Researcher: The site on this helix-turn-helix protein from Alcaligenaceae mixes exposed nonpolar side chains with charged and polar ones. How can a nanobody cover the former while satisfying the latter? Both chains are numbered sequentially, without an antibody scheme.

Target: MAEKKKSPEKGAVAGRRTANSTPIFTGTRSPRHVRVLQALMVLRKLTREELDRVAGASNGPDVVRQLRGKGLAVPCNLLPRIDRDGRPCEVGEYSLTPADRRAIVGWLKRQMLVEAGS

Starting nanobody: EVQLVESGGGLVQPGGSLRLSCAASGYPVSSRVNGWYRQAPGKGREFVAAIGSEGVIVYADSVKGRFTISRDNSKNTVYLQMNSLRAEDTAVYYCAAVRLDRPGSSYWGQGTQVTVSS

Predicted complex (target, then binder):
């Protein structure tokens, strides 16, 4: 069998696995996840502080950890900066890969199709 | 309650343009996903375009590059600019207010007819 069969049960849809232990992203119902993903799609990048604000709590990195556990990459790049005191520092900046963006668009389209059948 | 009123439909020649409007009341258009759907005679309702609460935009493949969704928060109105219209775009167009975190809770307008005919 070239692929694992999907369960007919809702909610437990596992993606195809060939050489990767991370599932293929199939979506989320978390309001925090939805806000973060939309913001990353629109703004392309979020600093840690922006991420926390969009998520609506001081735990933005945990939201990213959860999204990564669902199969998205959501890389964090360290950018050199000068802080308010004139000292060198690094700030984290979260973004989406092209594969992340394709997966999210696919999910959004599927959700819109579900609403069409309502 | 939530109410959505579509307008701007009509008869247009192939290659022509129309702009549809969806006047929303009972919620801010910036607080939900607003979508456009269409239904041709004898067919199911089909997704066209959506704009998310954070501004992410998604199009059906059949309209990408020809249609543009937008919104005006001050008028609480969502728009669909339709260019390069084709006979297969003939349908009743519906506006919807959707919550991704609460599937099945969509509100729908009454629809506006778009007819593309020579």
């Amino acid at each position: 069998m070239a692929e694992k069969k999907k369960s007919p049960e809702k909610g437990a849809v596992a993606g195809r696995r060939t050489a990767n232990s991370t599932p293929i992203f199939t979506g989320t119902r978390s309001p925090r996840h939805v806000r973060v993903l939309q913001a990353l799609m629109v703004l392309r990048k979020l600093t840690r502080e922006e991420l926390d604000r969009v998520a609506g709590a001081s735990n933005g990195p945990d939201v990213v950890r959860q999204l990564r556990g669902k199969g998205l990459a959501v890389p964090c790049n360290l950018l050199p900066r000068i802080d308010r005191d004139g000292r060198p520092c690094e700030v984290g900046e979260y973004s989406l890969t092209p594969a992340d963006r394709r997966a999210i668009v696919g999910w959004l389209k599927r959700q819109m199709l579900v609403e069409a059948g309502s | 309650e939530v109410q959505l009123v579509e307008s701007g439909g009509g008869l247009v020649q192939p290659g022509g343009s129309l702009r549809l409007s969806c006047a929303a009341s009972g919620y801010p258009v910036s607080s939900r996903v607003n979508g456009w759907y269409r239904q041709a005679p004898g067919k199911g309702r089909e997704f066209v375009a959506a704009i998310g609460s954070e501004g992410v935009i998604v199009y059906a493949d059949s309209v990408k590059g020809r249609f543009t969704i937008s919104r005006d928060n001050s008028k609480n109105t969502v728009y669909l600019q339709m260019n390069s219209l084709r006979a297969e775009d003939t349908a009743v167009y519906y506006c919807a207010a959707v919550r991704l975190d609460r599937p099945g809770s969509s509100y729908w307008g009454q629809g506006t007819q778009v007819t593309v005919s020579s």

Modeller: None of these binders has been made or assayed, so all structures and binding effects are predictions. The starting nanobody is our template, the best design so far, on which replacements are made and judged.

Researcher: What does G52S/G104I do? In the binder's CDR2, G52 grazes target Q38, while the backbone of G104 in CDR3 hydrogen-bonds to target E115.

Modeller: It is a far poorer predicted binder, with no reliable placement on the target. Either site may need glycine's flexibility, but the pair cannot tell us which.

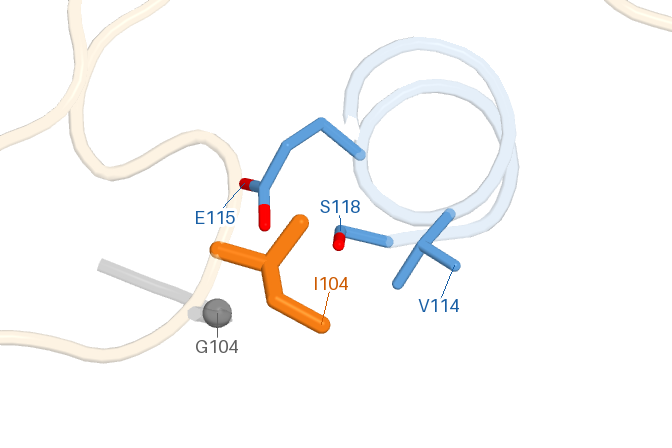
G104I overlaid on the template's pose near V114, E115 and S118, with the old side chain gray, the new orange and target residues blue. In every panel, a dashed line is a polar contact in that particular model; the text follows the consensus of the predictions, so the two can differ.

Researcher: And V33I? This CDR1 valine rests against target M112.

Modeller: Predicted binding is about the same, so the template stays. Isoleucine also meets M112, and its extra carbon apparently adds little.

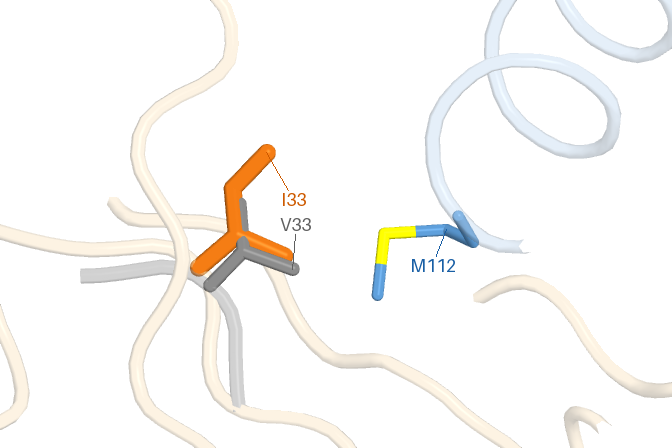
V33I beside target M112.

Researcher: Consider V56P/L100F. V56 in CDR2 touches target Q38, M41 and L108, and L100 in CDR3 touches V34 and Q111.

Modeller: The calculation strongly disfavors it, and the docking becomes uncertain. Proline could distort the backbone, or phenylalanine could crowd the target.

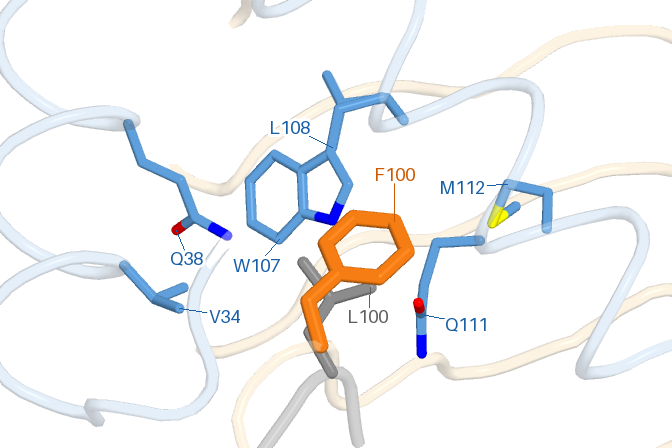
L100F among target V34, Q38, W107, L108, Q111 and M112.

Researcher: What about S105N, at a CDR3 serine that only brushes target E115?

Modeller: It performs much like the template in silico and is not kept. Asparagine makes no lasting contact, though binder Y37 now reaches E115 and V56 reaches V42.

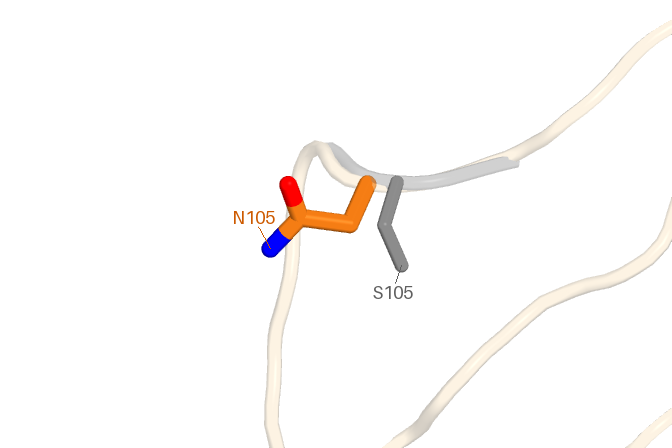
S105N, with no target residue close enough to draw.

Researcher: How does V98E/D101F fare? In CDR3, V98 lies against target E115 and D101 against P31.

Modeller: It is expected to hurt badly, and no dependable complex emerges. Glutamate beside E115 suggests charge repulsion, although the phenylalanine may contribute.

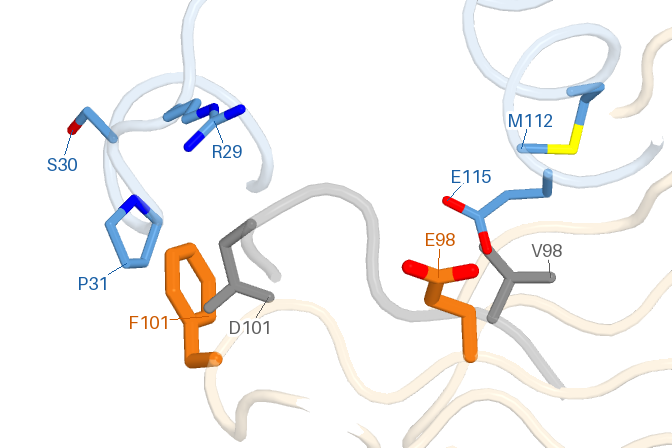
V98E/D101F overlaid on the template's pose near target R29, S30, P31, M112 and E115.

Researcher: Take G52S/S106W. G52 skims target Q38, and S106 in CDR3 hydrogen-bonds to E115.

Modeller: This design greatly underperforms in silico, with no trustworthy pose. Tryptophan removes the hydroxyl that bonds to E115, but G52S is again mixed in, so the cause is unresolved.

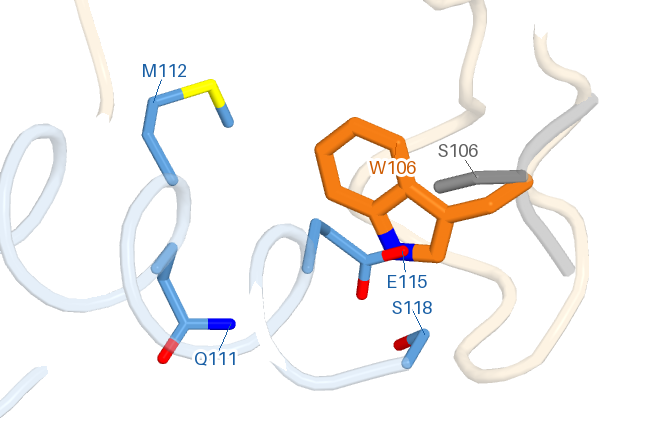
S106W overlaid on the template's pose near target Q111, M112, E115 and S118.

Researcher: And S106Y alone, at that same partner of E115?

Modeller: It too is a much poorer predicted binder, without a clear binding mode. Tyrosine has a hydroxyl, but much farther from the backbone. This spot probably needs a small donor, which would also fit the tryptophan result.

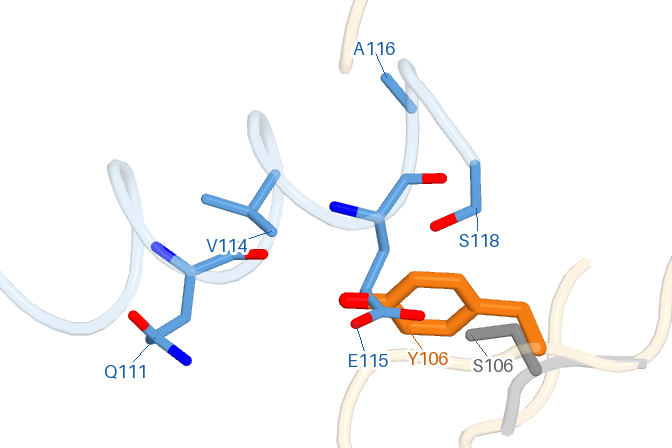
S106Y overlaid on the template's pose near target Q111, V114, E115, A116 and S118.

Researcher: What happens with P103E? This CDR3 proline leans on target R29.

Modeller: It is heavily disfavored by the calculation, and its position on the target is unsettled. An acid near arginine sounds attractive, but target E115 is also nearby, and the longer side chain may not fit.

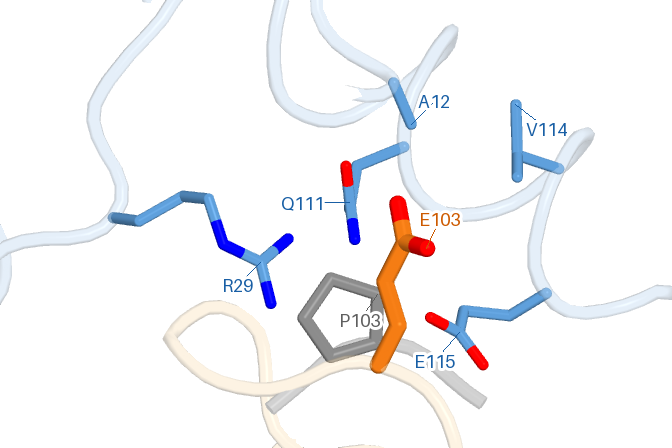
P103E with target A12, R29, Q111, V114 and E115.

Researcher: How about S53Y/G104V? The backbone of S53 in CDR2 hydrogen-bonds to target Q38, and that of G104 to E115.

Modeller: The pair is expected to hurt greatly and yields no convincing pose. As with isoleucine, a branched residue at 104 might strain the loop, but neither is examined alone.

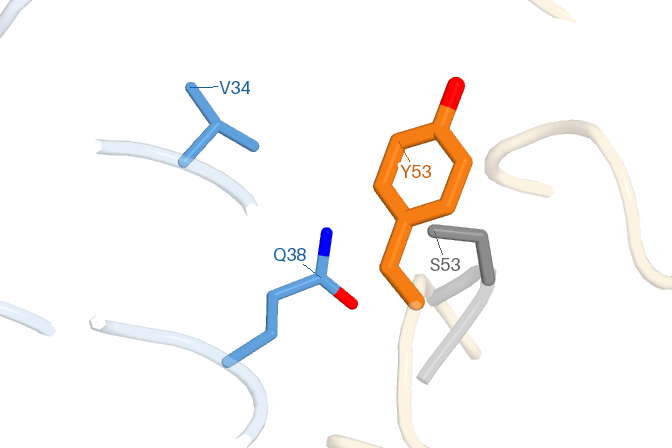
S53Y overlaid on the template's pose near target V34 and Q38.

Researcher: And P103F, at the proline touching target R29?

Modeller: It underperforms by a wide margin in silico, again with uncertain docking. Since an acid and an aromatic both fare badly, size or loop shape may matter more than charge.

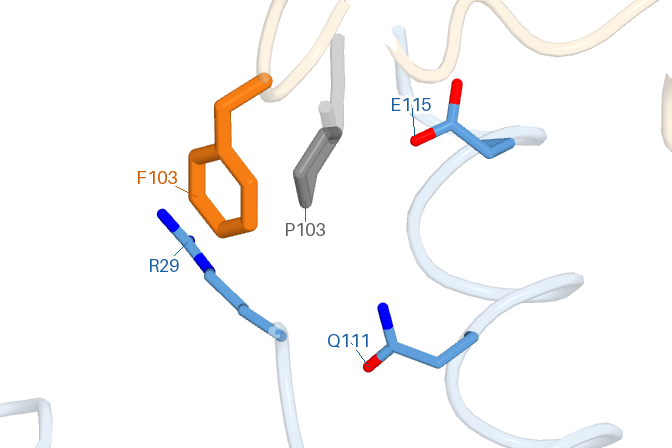
P103F overlaid on the template's pose near target R29, Q111 and E115.

Researcher: What does G52M do, where glycine hardly reaches target Q38?

Modeller: It is a better predicted binder and becomes the template. Methionine lies against target Q38, M41 and L108, probably filling nonpolar space that glycine leaves empty. Binder Y37 gains contact with E115, while S53 and V56 lose their links to Q38.

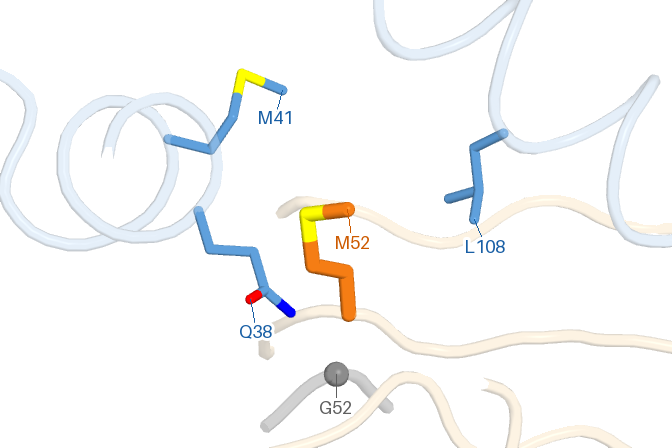
G52M with target Q38, M41 and L108.

Researcher: Consider R32S/S105R. R32 in CDR1 has only a glancing contact with target Q38, as S105 does with E115.

Modeller: The calculation strongly disfavors this design and cannot place it reliably. Such faint contacts do not explain the loss.

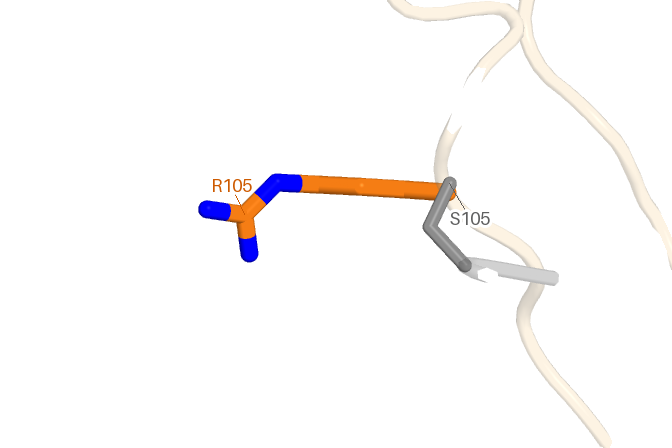
S105R overlaid on the template's pose, with no target residue close enough to draw.

Researcher: What about L100M/P103D? L100 now sits against target V34, W107 and Q111, and P103 against R29.

Modeller: It is a far poorer predicted binder, with no credible pose. Aspartate may share glutamate's difficulty at 103, or methionine may fit less snugly than leucine.

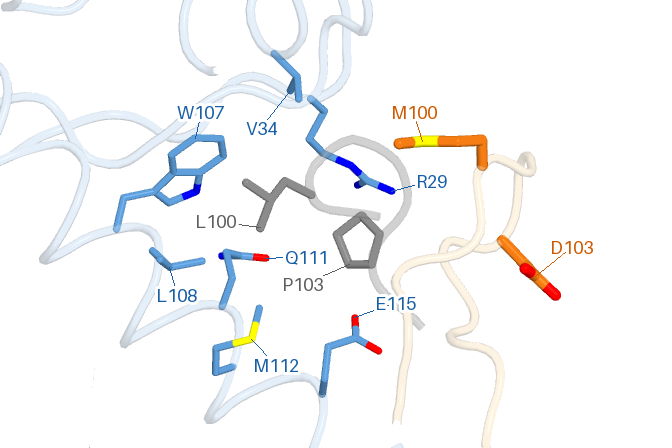
L100M/P103D overlaid on the template's pose near target R29, V34, W107, L108, Q111, M112 and E115.

Researcher: And M52Y, at the methionine touching target Q38, M41 and L108?

Modeller: It underperforms the template in silico. Tyrosine hydrogen-bonds to the L108 backbone and touches L108 and M112, but leaves Q38 and M41. Although binder V56 regains Q38, CDR3 loses contact with target W107, P31 and R29. The rigid ring probably seats the nanobody less well.

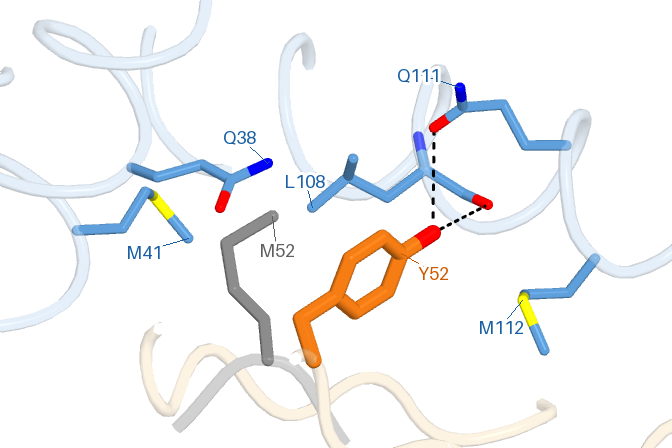
M52Y with target Q38, M41, L108, Q111 and M112.

Researcher: How does V58L/V98I compare? V58 in CDR2 contacts target L108 and K109, and V98 contacts M112 and E115.

Modeller: It is favored by the calculation and becomes the template. Both residues keep their partners, so slightly larger nonpolar groups may fill the space better, though neither can be credited alone. Binder S53 and V56 recover Q38, while A50 loses M112 and L100 loses W107.

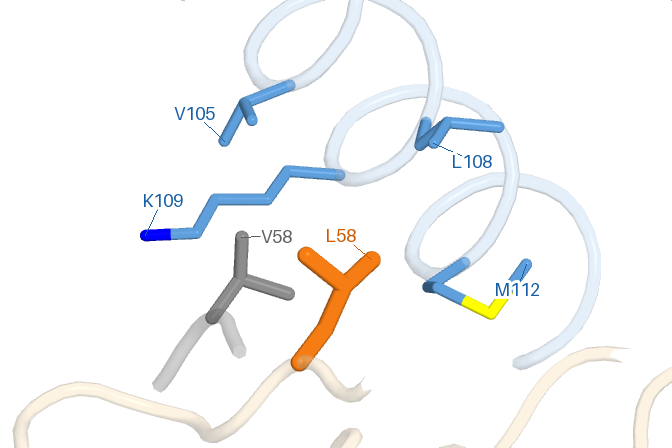
V58L with target V105, L108, K109 and M112.

Researcher: Take G55D/P103S. G55 in CDR2 lightly brushes target Q38 and V42, and P103 rests on R29.

Modeller: This design outperforms the template in silico and takes its place. The pose shifts, D55 forms a salt bridge with target R44, and S103 just grazes P31. Binder R45 bonds to the E115 backbone and A50 regains M112, while S53 and E54 lose their hydrogen bonds to Q38. The salt bridge is a plausible cause, and serine may be small enough for 103, but their effects are not separated.

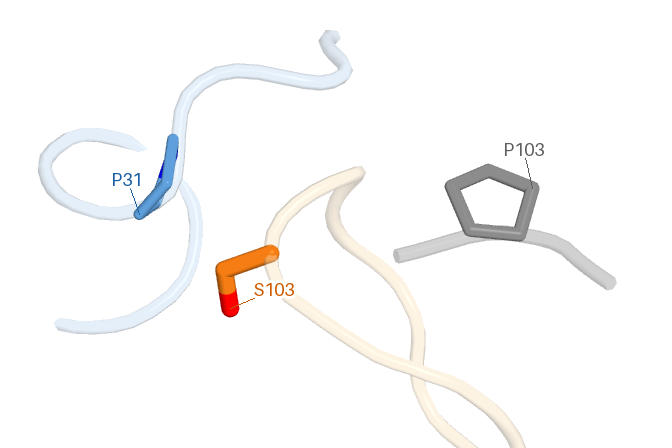
P103S near target P31, with the old binder overlaid on the new pose.

Researcher: What about M52F/V56Y? M52 now spans target Q38, M41, V42 and L108, and V56 touches M41.

Modeller: These replacements are expected to hurt substantially. F52 keeps only Q38 and L108, Y56 still meets M41, and binder R102 loses its backbone hydrogen bond to R29. A ring at 52 again seems to follow the surface less well than methionine, though Y56 may share responsibility.

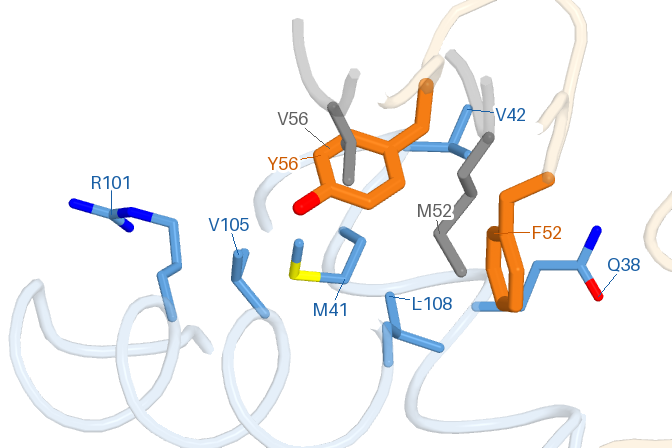
M52F/V56Y with target Q38, M41, V42, R101, V105 and L108.

Researcher: And V33I/S105N? V33 touches target M112, while S105 has no stable partner.

Modeller: It is a much poorer predicted binder, although each replacement alone is neutral in the starting nanobody. I33 adds contact with L108, N105 stays free, and binder L100 loses target V34. These changes hardly explain so large a drop, but tolerance evidently need not carry over to a combination on a new template.

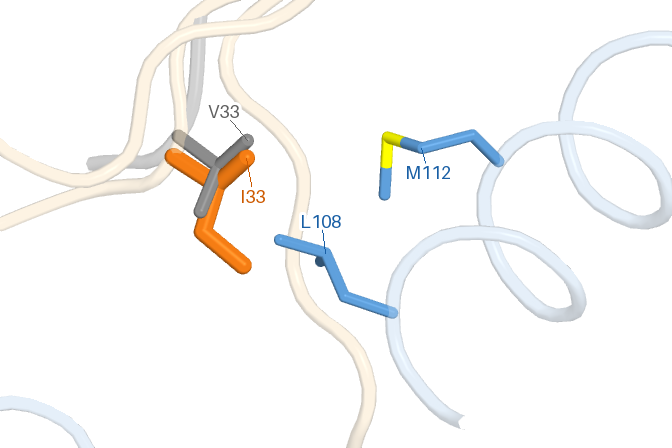
V33I with target L108 and M112.

Researcher: Which design comes out best overall?

Modeller: The one carrying G52M/G55D/V58L/V98I/P103S. It is a far better predicted binder than the start, with a confidently modelled interface.

Final nanobody: EVQLVESGGGLVQPGGSLRLSCAASGYPVSSRVNGWYRQAPGKGREFVAAIMSEDVILYADSVKGRFTISRDNSKNTVYLQMNSLRAEDTAVYYCAAIRLDRSGSSYWGQGTQVTVSS

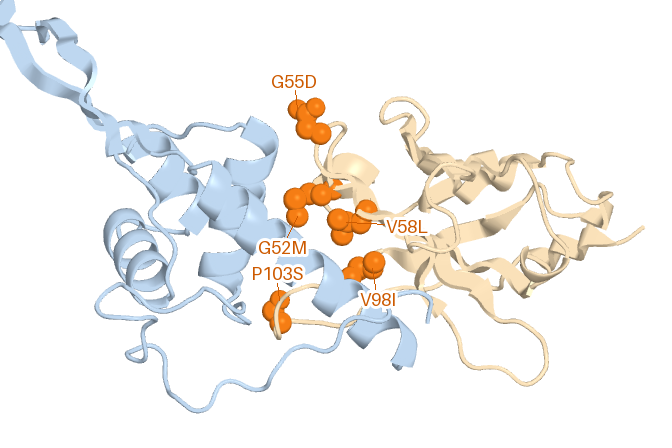
The final complex, with the target pale blue, the binder pale orange and side chains that differ from the start as orange spheres.

Researcher: So what does this target want from a binder?

Modeller: The predictions favor nonpolar cover for its helices. Binder V33, F47, A50 and I98 surround target M112, and L58 meets L108 and K109. A flexible methionine at 52 spans Q38, M41, V42 and L108, with V56 also on M41, while L100 covers V34, W107, L108 and Q111.

Around that core, they favor well-placed polar partners: an acid at 55 for target R44, a small hydroxyl at 106 for E115, and the R102 backbone for R29. Framework Y37 and R45 bond to the backbone near the target's C-terminus.

They argue against aromatic rings at 52 and 106, and against glutamate or phenylalanine at 103. An acid at 98 and branched residues at 104 also look risky, though that evidence comes only from paired replacements.